# Changing a minibinder against a Gulbenkiania DUF4242 protein

Target, a DUF4242 domain-containing protein from Gulbenkiania: MPLTLYVYFKLDETEPALIGSLADLTVAMQEDLAGSATCTRQALLRRRDDALTWMEIYEGIVDAEQFRSVLAEARSRYGLDRFGLIRHEEWFQPL

Starting minibinder, 85 residues: GFTREEMARLAPKVFNDRDFEIVGIMFFVLQVKIELAYRKMLRRGATGEARREFEEFVEEETRRFFDEVERLIREAMERKRREGQ

This is the structural model for those sequences.
Amino acid sequence: MPLTLYVYFKLDETEPALIGSLADLTVAMQEDLAGSATCTRQALLRRRDDALTWMEIYEGIVDAEQFRSVLAEARSRYGLDRFGLIRHEEWFQPL
Amino acid sequence: GFTREEMARLAPKVFNDRDFEIVGIMFFVLQVKIELAYRKMLRRGATGEARREFEEFVEEETRRFFDEVERLIREAMERKRREGQ
Repeated sequence: MPLTLYVYFKLDETEPALIGSLADLTVAMQEDLAGSATCTRQALLRRRDDALTWMEIYEGIVDAEQFRSVLAEARSRYGLDRFGLIRHEEWFQPL
Repeated sequence: GFTREEMARLAPKVFNDRDFEIVGIMFFVLQVKIELAYRKMLRRGATGEARREFEEFVEEETRRFFDEVERLIREAMERKRREGQ
């Protein structure tokens, strides 16, 4: 049964170069995850009325604990831990 | 604009601790981007096209990095000028 993970956080960083770097690295990580087939779809979104609230979406997940571990390792590999984000995770399954 | 050598000489004269921190993170990110792009080139079989795209990516990202360092230097110089008033 495929799971969906929503990850959202609010940026407190205002330096444009660092914000752009965060976006570039996150997208690069998501492309790598898609290539490894650990999820079937991914996206990076920004809240329409609050440019500092971002959301990552991961769909088609088979094993939540495996994916959480894979995602944590990917974040480290892509240097994302340096940004100090407080991420909120919400897991969904089909009705 | 500034040459890279001029930036190396100017930055220590005008940067505060926050400016150094920003550049340090930007440089770390540049190194990560290059490493990831290199691995991507290898996964594509290191063909002539894949290698050319990697080289263009590195060149463009390095240019962007130094453009941002120049921006930070100019902002730091303006900050010091305002503080001298």

The site is mostly helical. Target L18, L25, Y78 and F83 offer greasy surface, bordered by charged residues including E13, E15, D24 and R82. The binder's second helix lies across it, with the third alongside. All structures and outcomes here are computed, and none has been measured.

Each variant is made from, and compared with, the best so far: the working design. Changes always refer to binder residues.

## E21D

Binder E21, in helix 2, has no steady target contact. Does shortening it matter?

Result: The variant ranks far higher and becomes the working design. D21 makes no steady contact either, but binder F28 trades target G79 and R82 for L25 and Y78. That repacking may help, though the contacts do not explain its cause.

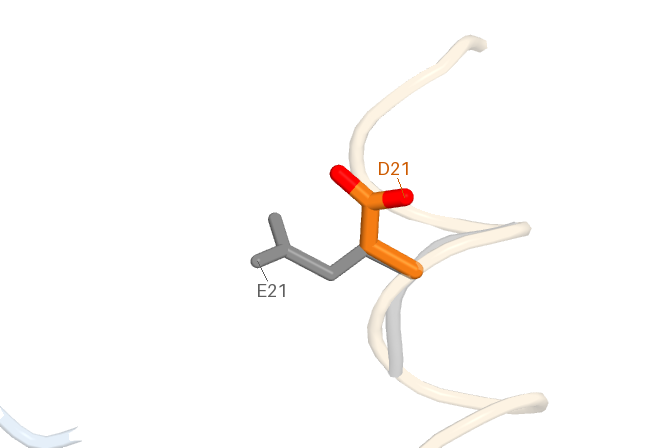
E21D with the old binder overlaid on the new pose; old side chains are gray, new ones orange and target residues blue, though none is near enough to draw here. Throughout, dashed lines are the polar contacts of just the one model drawn; a bond that most other predictions lack is treated as absent in the text.

## I25Y/L72Y

Binder I25 rests on target L18 and R82, while L72, in helix 3, grazes E15. How do tyrosines fare at both?

Result: Predicted binding is much weaker. Y25 reaches target S21, L25, R82 and F83 and hydrogen-bonds to the G79 backbone, while Y72 hydrogen-bonds to E15. Either ring may be too bulky despite the added contacts.

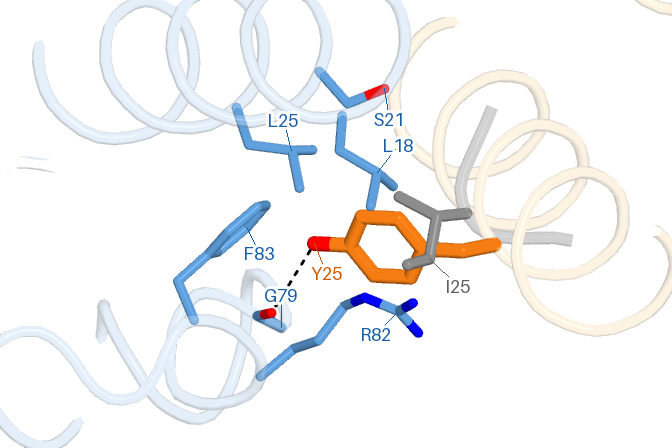
I25Y with target L18, S21, L25, G79, R82 and F83.

## R18S

Binder R18 forms a salt bridge with target E13, in a loop. What happens with serine?

Result: The rank is about the same, so R18 stays. Serine makes no steady contact, suggesting that the bridge contributes little.

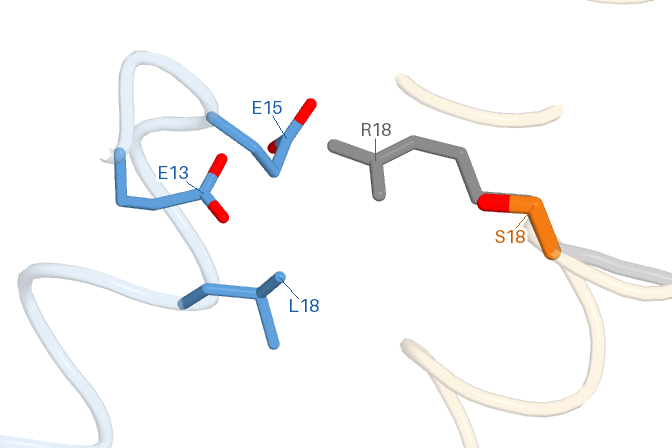
R18S with target E13, E15 and L18.

## T3S/I25V

Binder T3 sits in a loop without steady target contact, and I25 meets target L18 and R82. What if each loses a methyl group?

Result: The pair is a predicted gain, and both changes are carried forward. V25 keeps the same partners and S3 gains none. Valine may fit more comfortably, but neither change is tried alone.

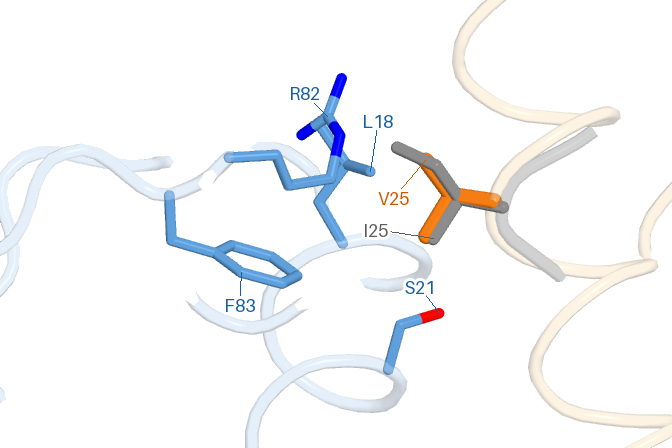
I25V with target L18, S21, R82 and F83.

## V29A

Binder V29, midway along helix 2, touches target S21, D24 and L25. How does alanine compare?

Result: This is a better predicted binder and the new working design. A29 retains target S21 and L25 but leaves D24. A lone methyl probably lets the helices sit together more easily.

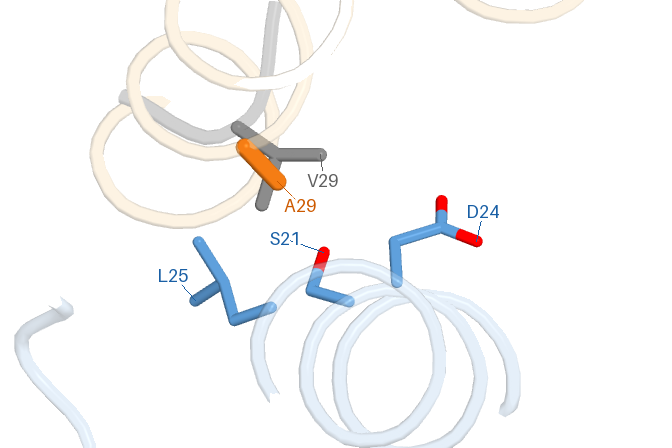
V29A with target S21, D24 and L25.

## V25L/R71K

Binder V25 now contacts target L18, R82 and F83. R71, in helix 3, forms a salt bridge with E15 and leans on P16. What do these conservative changes do?

Result: The variant ranks far lower. The leucine keeps valine's partners, but K71 loses steady contact and binder R18 parts from target E13. Lysine's shorter reach or leucine's shape could be responsible.

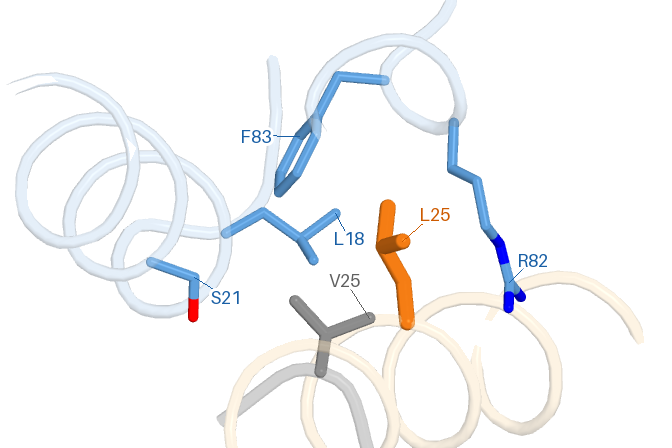
V25L with target L18, S21, R82 and F83.

## F28L/K33E

Binder F28 lies against target L25 and Y78, and K33 forms a salt bridge with D24. What follows from removing the ring and reversing the charge?

Result: A large predicted loss follows. Binder L28 no longer reaches target Y78, and E33 puts a negative charge beside D24. Both plausibly hurt.

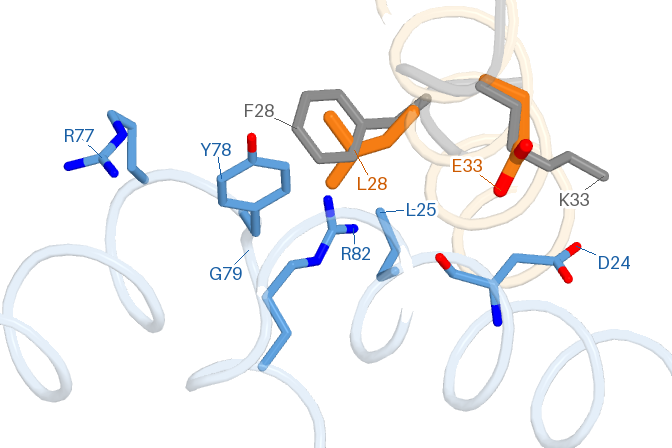
F28L/K33E with target D24, L25, R77, Y78, G79 and R82.

## K33M

Binder K33 both packs against target D24 and pairs with its charge. How does uncharged methionine do?

Result: Predicted binding is weaker. M33 preserves the packing but not the salt bridge, so the charge seems to matter. A new bridge from binder D21 to target R82 does not compensate.

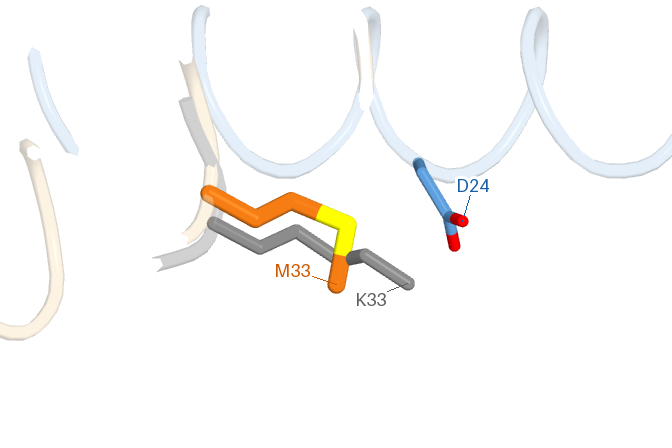
K33M with target D24.

## E75N

Binder E75, in helix 3, sits near the like-charged target E15. Does neutralizing it make a difference?

Result: The rank barely moves, and E75 stays. N75 has no steady contact, while binder D21 pairs with target R82. The repulsion was probably mild.

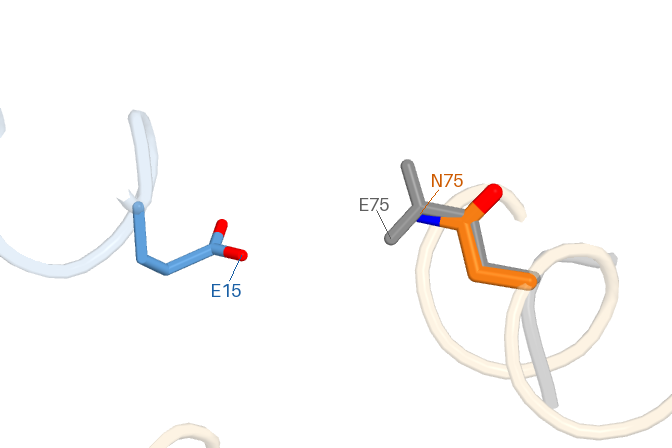
E75N with target E15.

## F28I

The ring of binder F28 spans target L25 and Y78. How does isoleucine, also hydrophobic, compare?

Result: The change is computed to be strongly unfavorable. I28 only brushes target L25 and R82 and misses Y78. Hydrophobicity without the ring's reach and flat face appears insufficient.

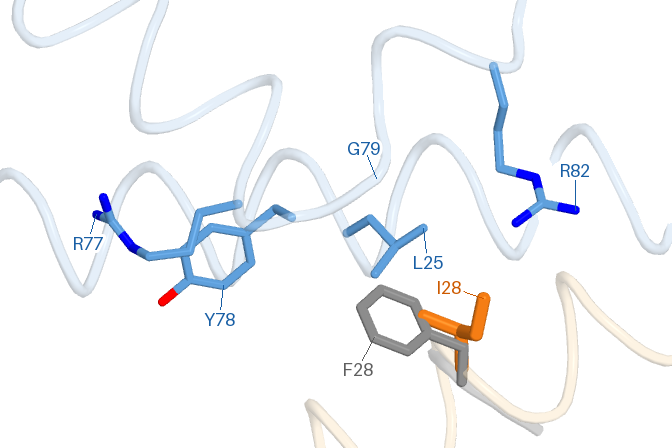
F28I with target L25, R77, Y78, G79 and R82.

## E68Q

Binder E68, in helix 3, is also near the negative charge of target E15. What does its neutral amide counterpart do?

Result: Predicted binding is essentially unchanged, and E68 is retained. Q68 only skims target A17, so this position appears peripheral.

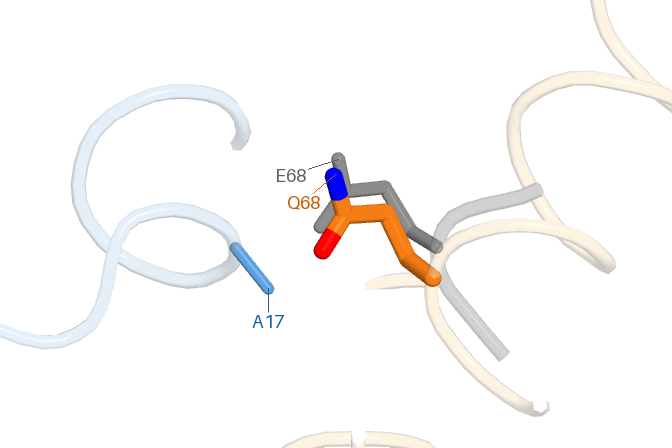
E68Q with target A17.

## I22M/L36F

Toward opposite ends of the helix 2 contact surface, binder I22 touches target E15 and L18, and L36 touches A28. What is the effect of methionine and phenylalanine?

Result: This is a poorer predicted binder. M22 keeps the same partners, F36 adds target E31, D32 and Y78, and binder R43 pairs with E31. A greasy ring beside acids may be costly, or flexible methionine may fit less well.

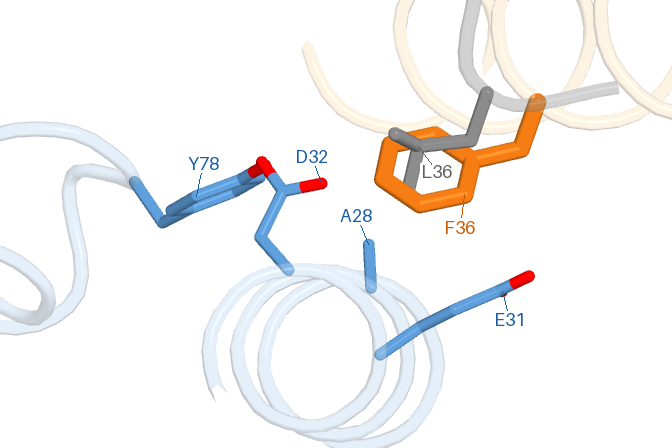
L36F with target A28, E31, D32 and Y78.

## V32A

Binder V32, a helical turn beyond F28, contacts target L25 and Y78. What happens on trimming it?

Result: The two designs rank about level, and V32 remains. A32 keeps target Y78 but loses L25, and binder D21 pairs with R82. Valine's extra bulk seems dispensable.

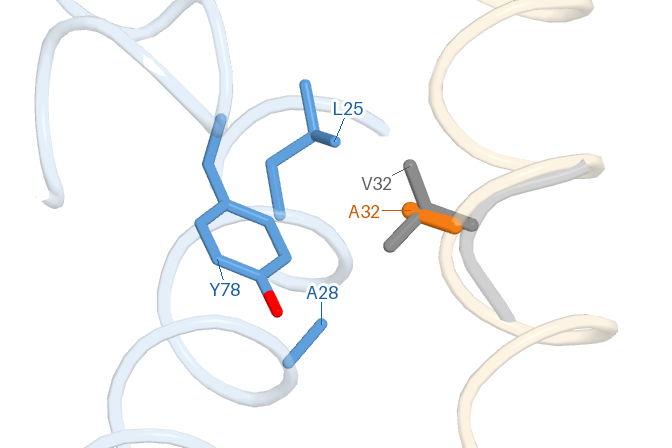
V32A with target L25, A28 and Y78.

## I22S

Binder I22 nestles against target E15 and L18. How does a small polar residue fare?

Result: Predicted binding is far weaker. S22 still touches target L18 but loses E15, and probably covers too little of this surface.

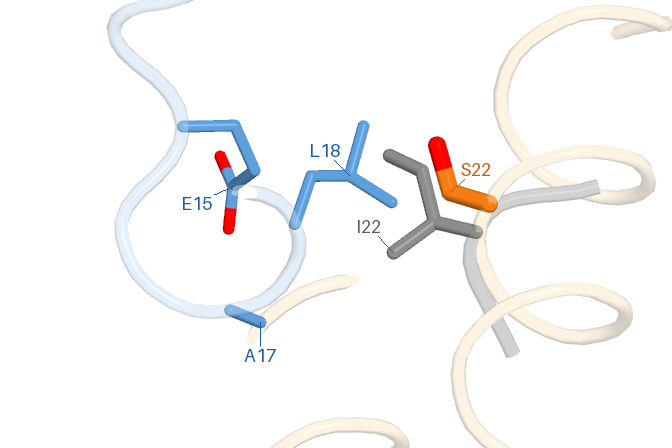
I22S with target E15, A17 and L18.

## L36R/T47S

Binder L36 rests on target A28, near acidic E31 and D32, while loop residue T47 has no steady contact. What do arginine and serine bring?

Result: There is no clear predicted gain or loss, and neither is kept. R36 forms salt bridges with target E31 and D32 and a hydrogen bond with Y78, and S47 makes no steady contact. Giving up bound water may offset these polar pairings.

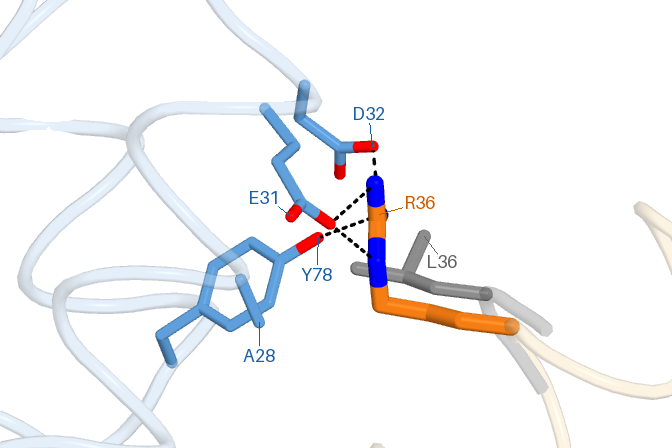
L36R with target A28, E31, D32 and Y78.

## F28E/E75D

Binder F28 covers target L25 and Y78, with R82 nearby, and E75 lies near E15. What happens with glutamate and aspartate, respectively?

Result: The variant ranks lower. E28 swaps its packing for a salt bridge with target R82, and D75 has no steady contact. Since E75N made little difference, the missing ring is the likelier cause.

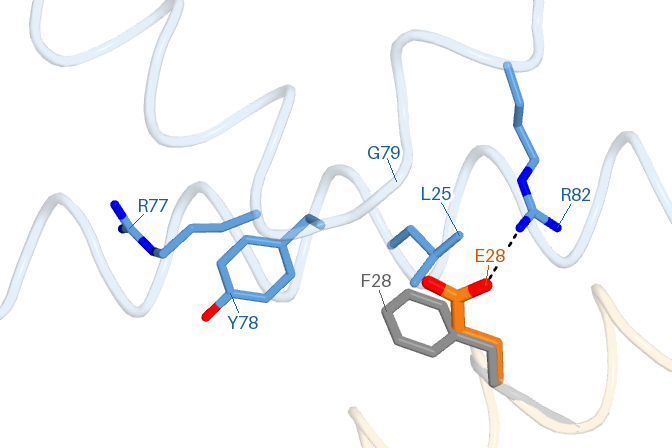
F28E with target L25, R77, Y78, G79 and R82.

## R18Q/F28W

Binder R18 pairs with target E13, and F28 contacts L25 and Y78. How do glutamine and a larger ring perform?

Result: The pair is computed to be highly unfavorable. Q18 loses the bridge, while W28 keeps both partners and hydrogen-bonds to the target Y78 backbone. R18S was tolerated earlier, so suspicion falls on tryptophan's bulk.

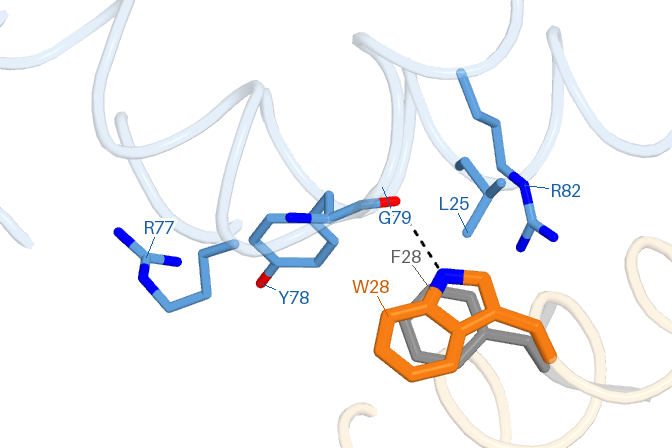
F28W with target L25, R77, Y78, G79 and R82.

## A29W

Binder A29 sits against target S21 and L25. What does tryptophan do here?

Result: The predicted loss is large. The pose shifts, with W29 reaching target L18, L22 and F83 and hydrogen-bonding to the G79 backbone. Binder F28 leaves target L25 and Y78, suggesting that the bulky ring fits only by displacing useful packing.

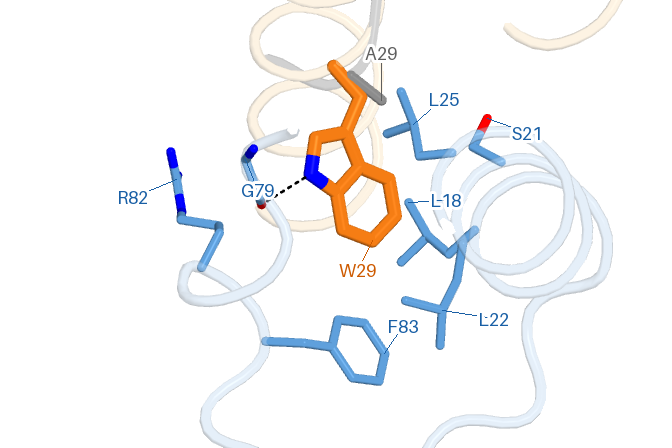
A29W, old binder overlaid on the new pose, with target L18, S21, L22, L25, G79, R82 and F83.

## V32Y

Binder V32 meets target L25 and Y78. How does tyrosine compare?

Result: Predicted binding weakens. Y32 keeps both partners and adds a hydrogen bond to the target R77 backbone. With alanine tolerated here, crowding is a plausible explanation.

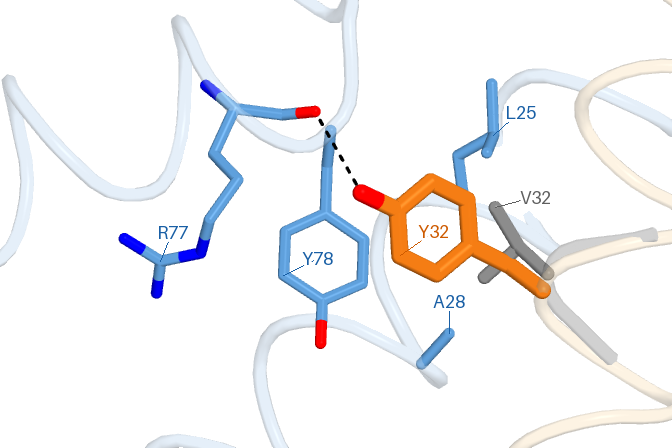
V32Y with target L25, A28, R77 and Y78.

## What this target favors

The best design, T3S/E21D/I25V/V29A, ranks far higher than the start and has a confidently predicted interface.

Its sequence: GFSREEMARLAPKVFNDRDFDIVGVMFFALQVKIELAYRKMLRRGATGEARREFEEFVEEETRRFFDEVERLIREAMERKRREGQ

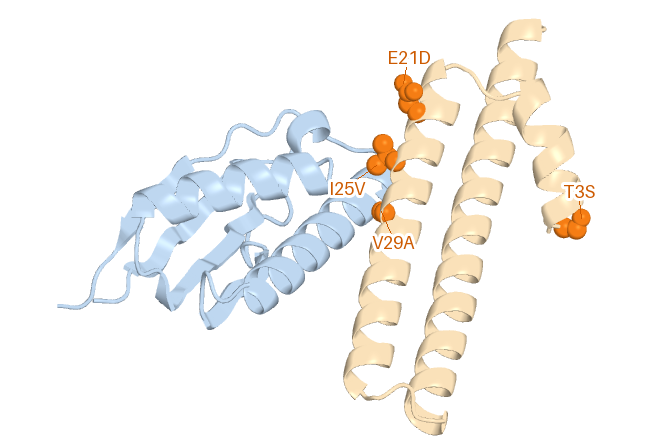
The final complex, with the target pale blue, the binder pale orange and side chains that differ from the start as orange spheres.

The predictions favor a closely fitting hydrophobic face on binder helix 2. Position 28 prefers phenylalanine against target L25 and Y78, and position 22 isoleucine against E15 and L18. Small side chains suit the surrounding positions: alanine at 29, valine or alanine at 32, and probably valine at 25, which was only changed in pairs.

Among charged binder residues, the models favor K33 opposite target D24, and aspartate over glutamate at 21 for reasons that remain unclear. R71 opposite target E15 may also be worth keeping. Removing the charge at binder 18, 68 or 75 makes little computed difference.

The predictions argue against replacing F28, shrinking I22 to serine, or placing large rings at 29, 32 and possibly 25. For this target, added contacts alone are a poor guide to predicted binding.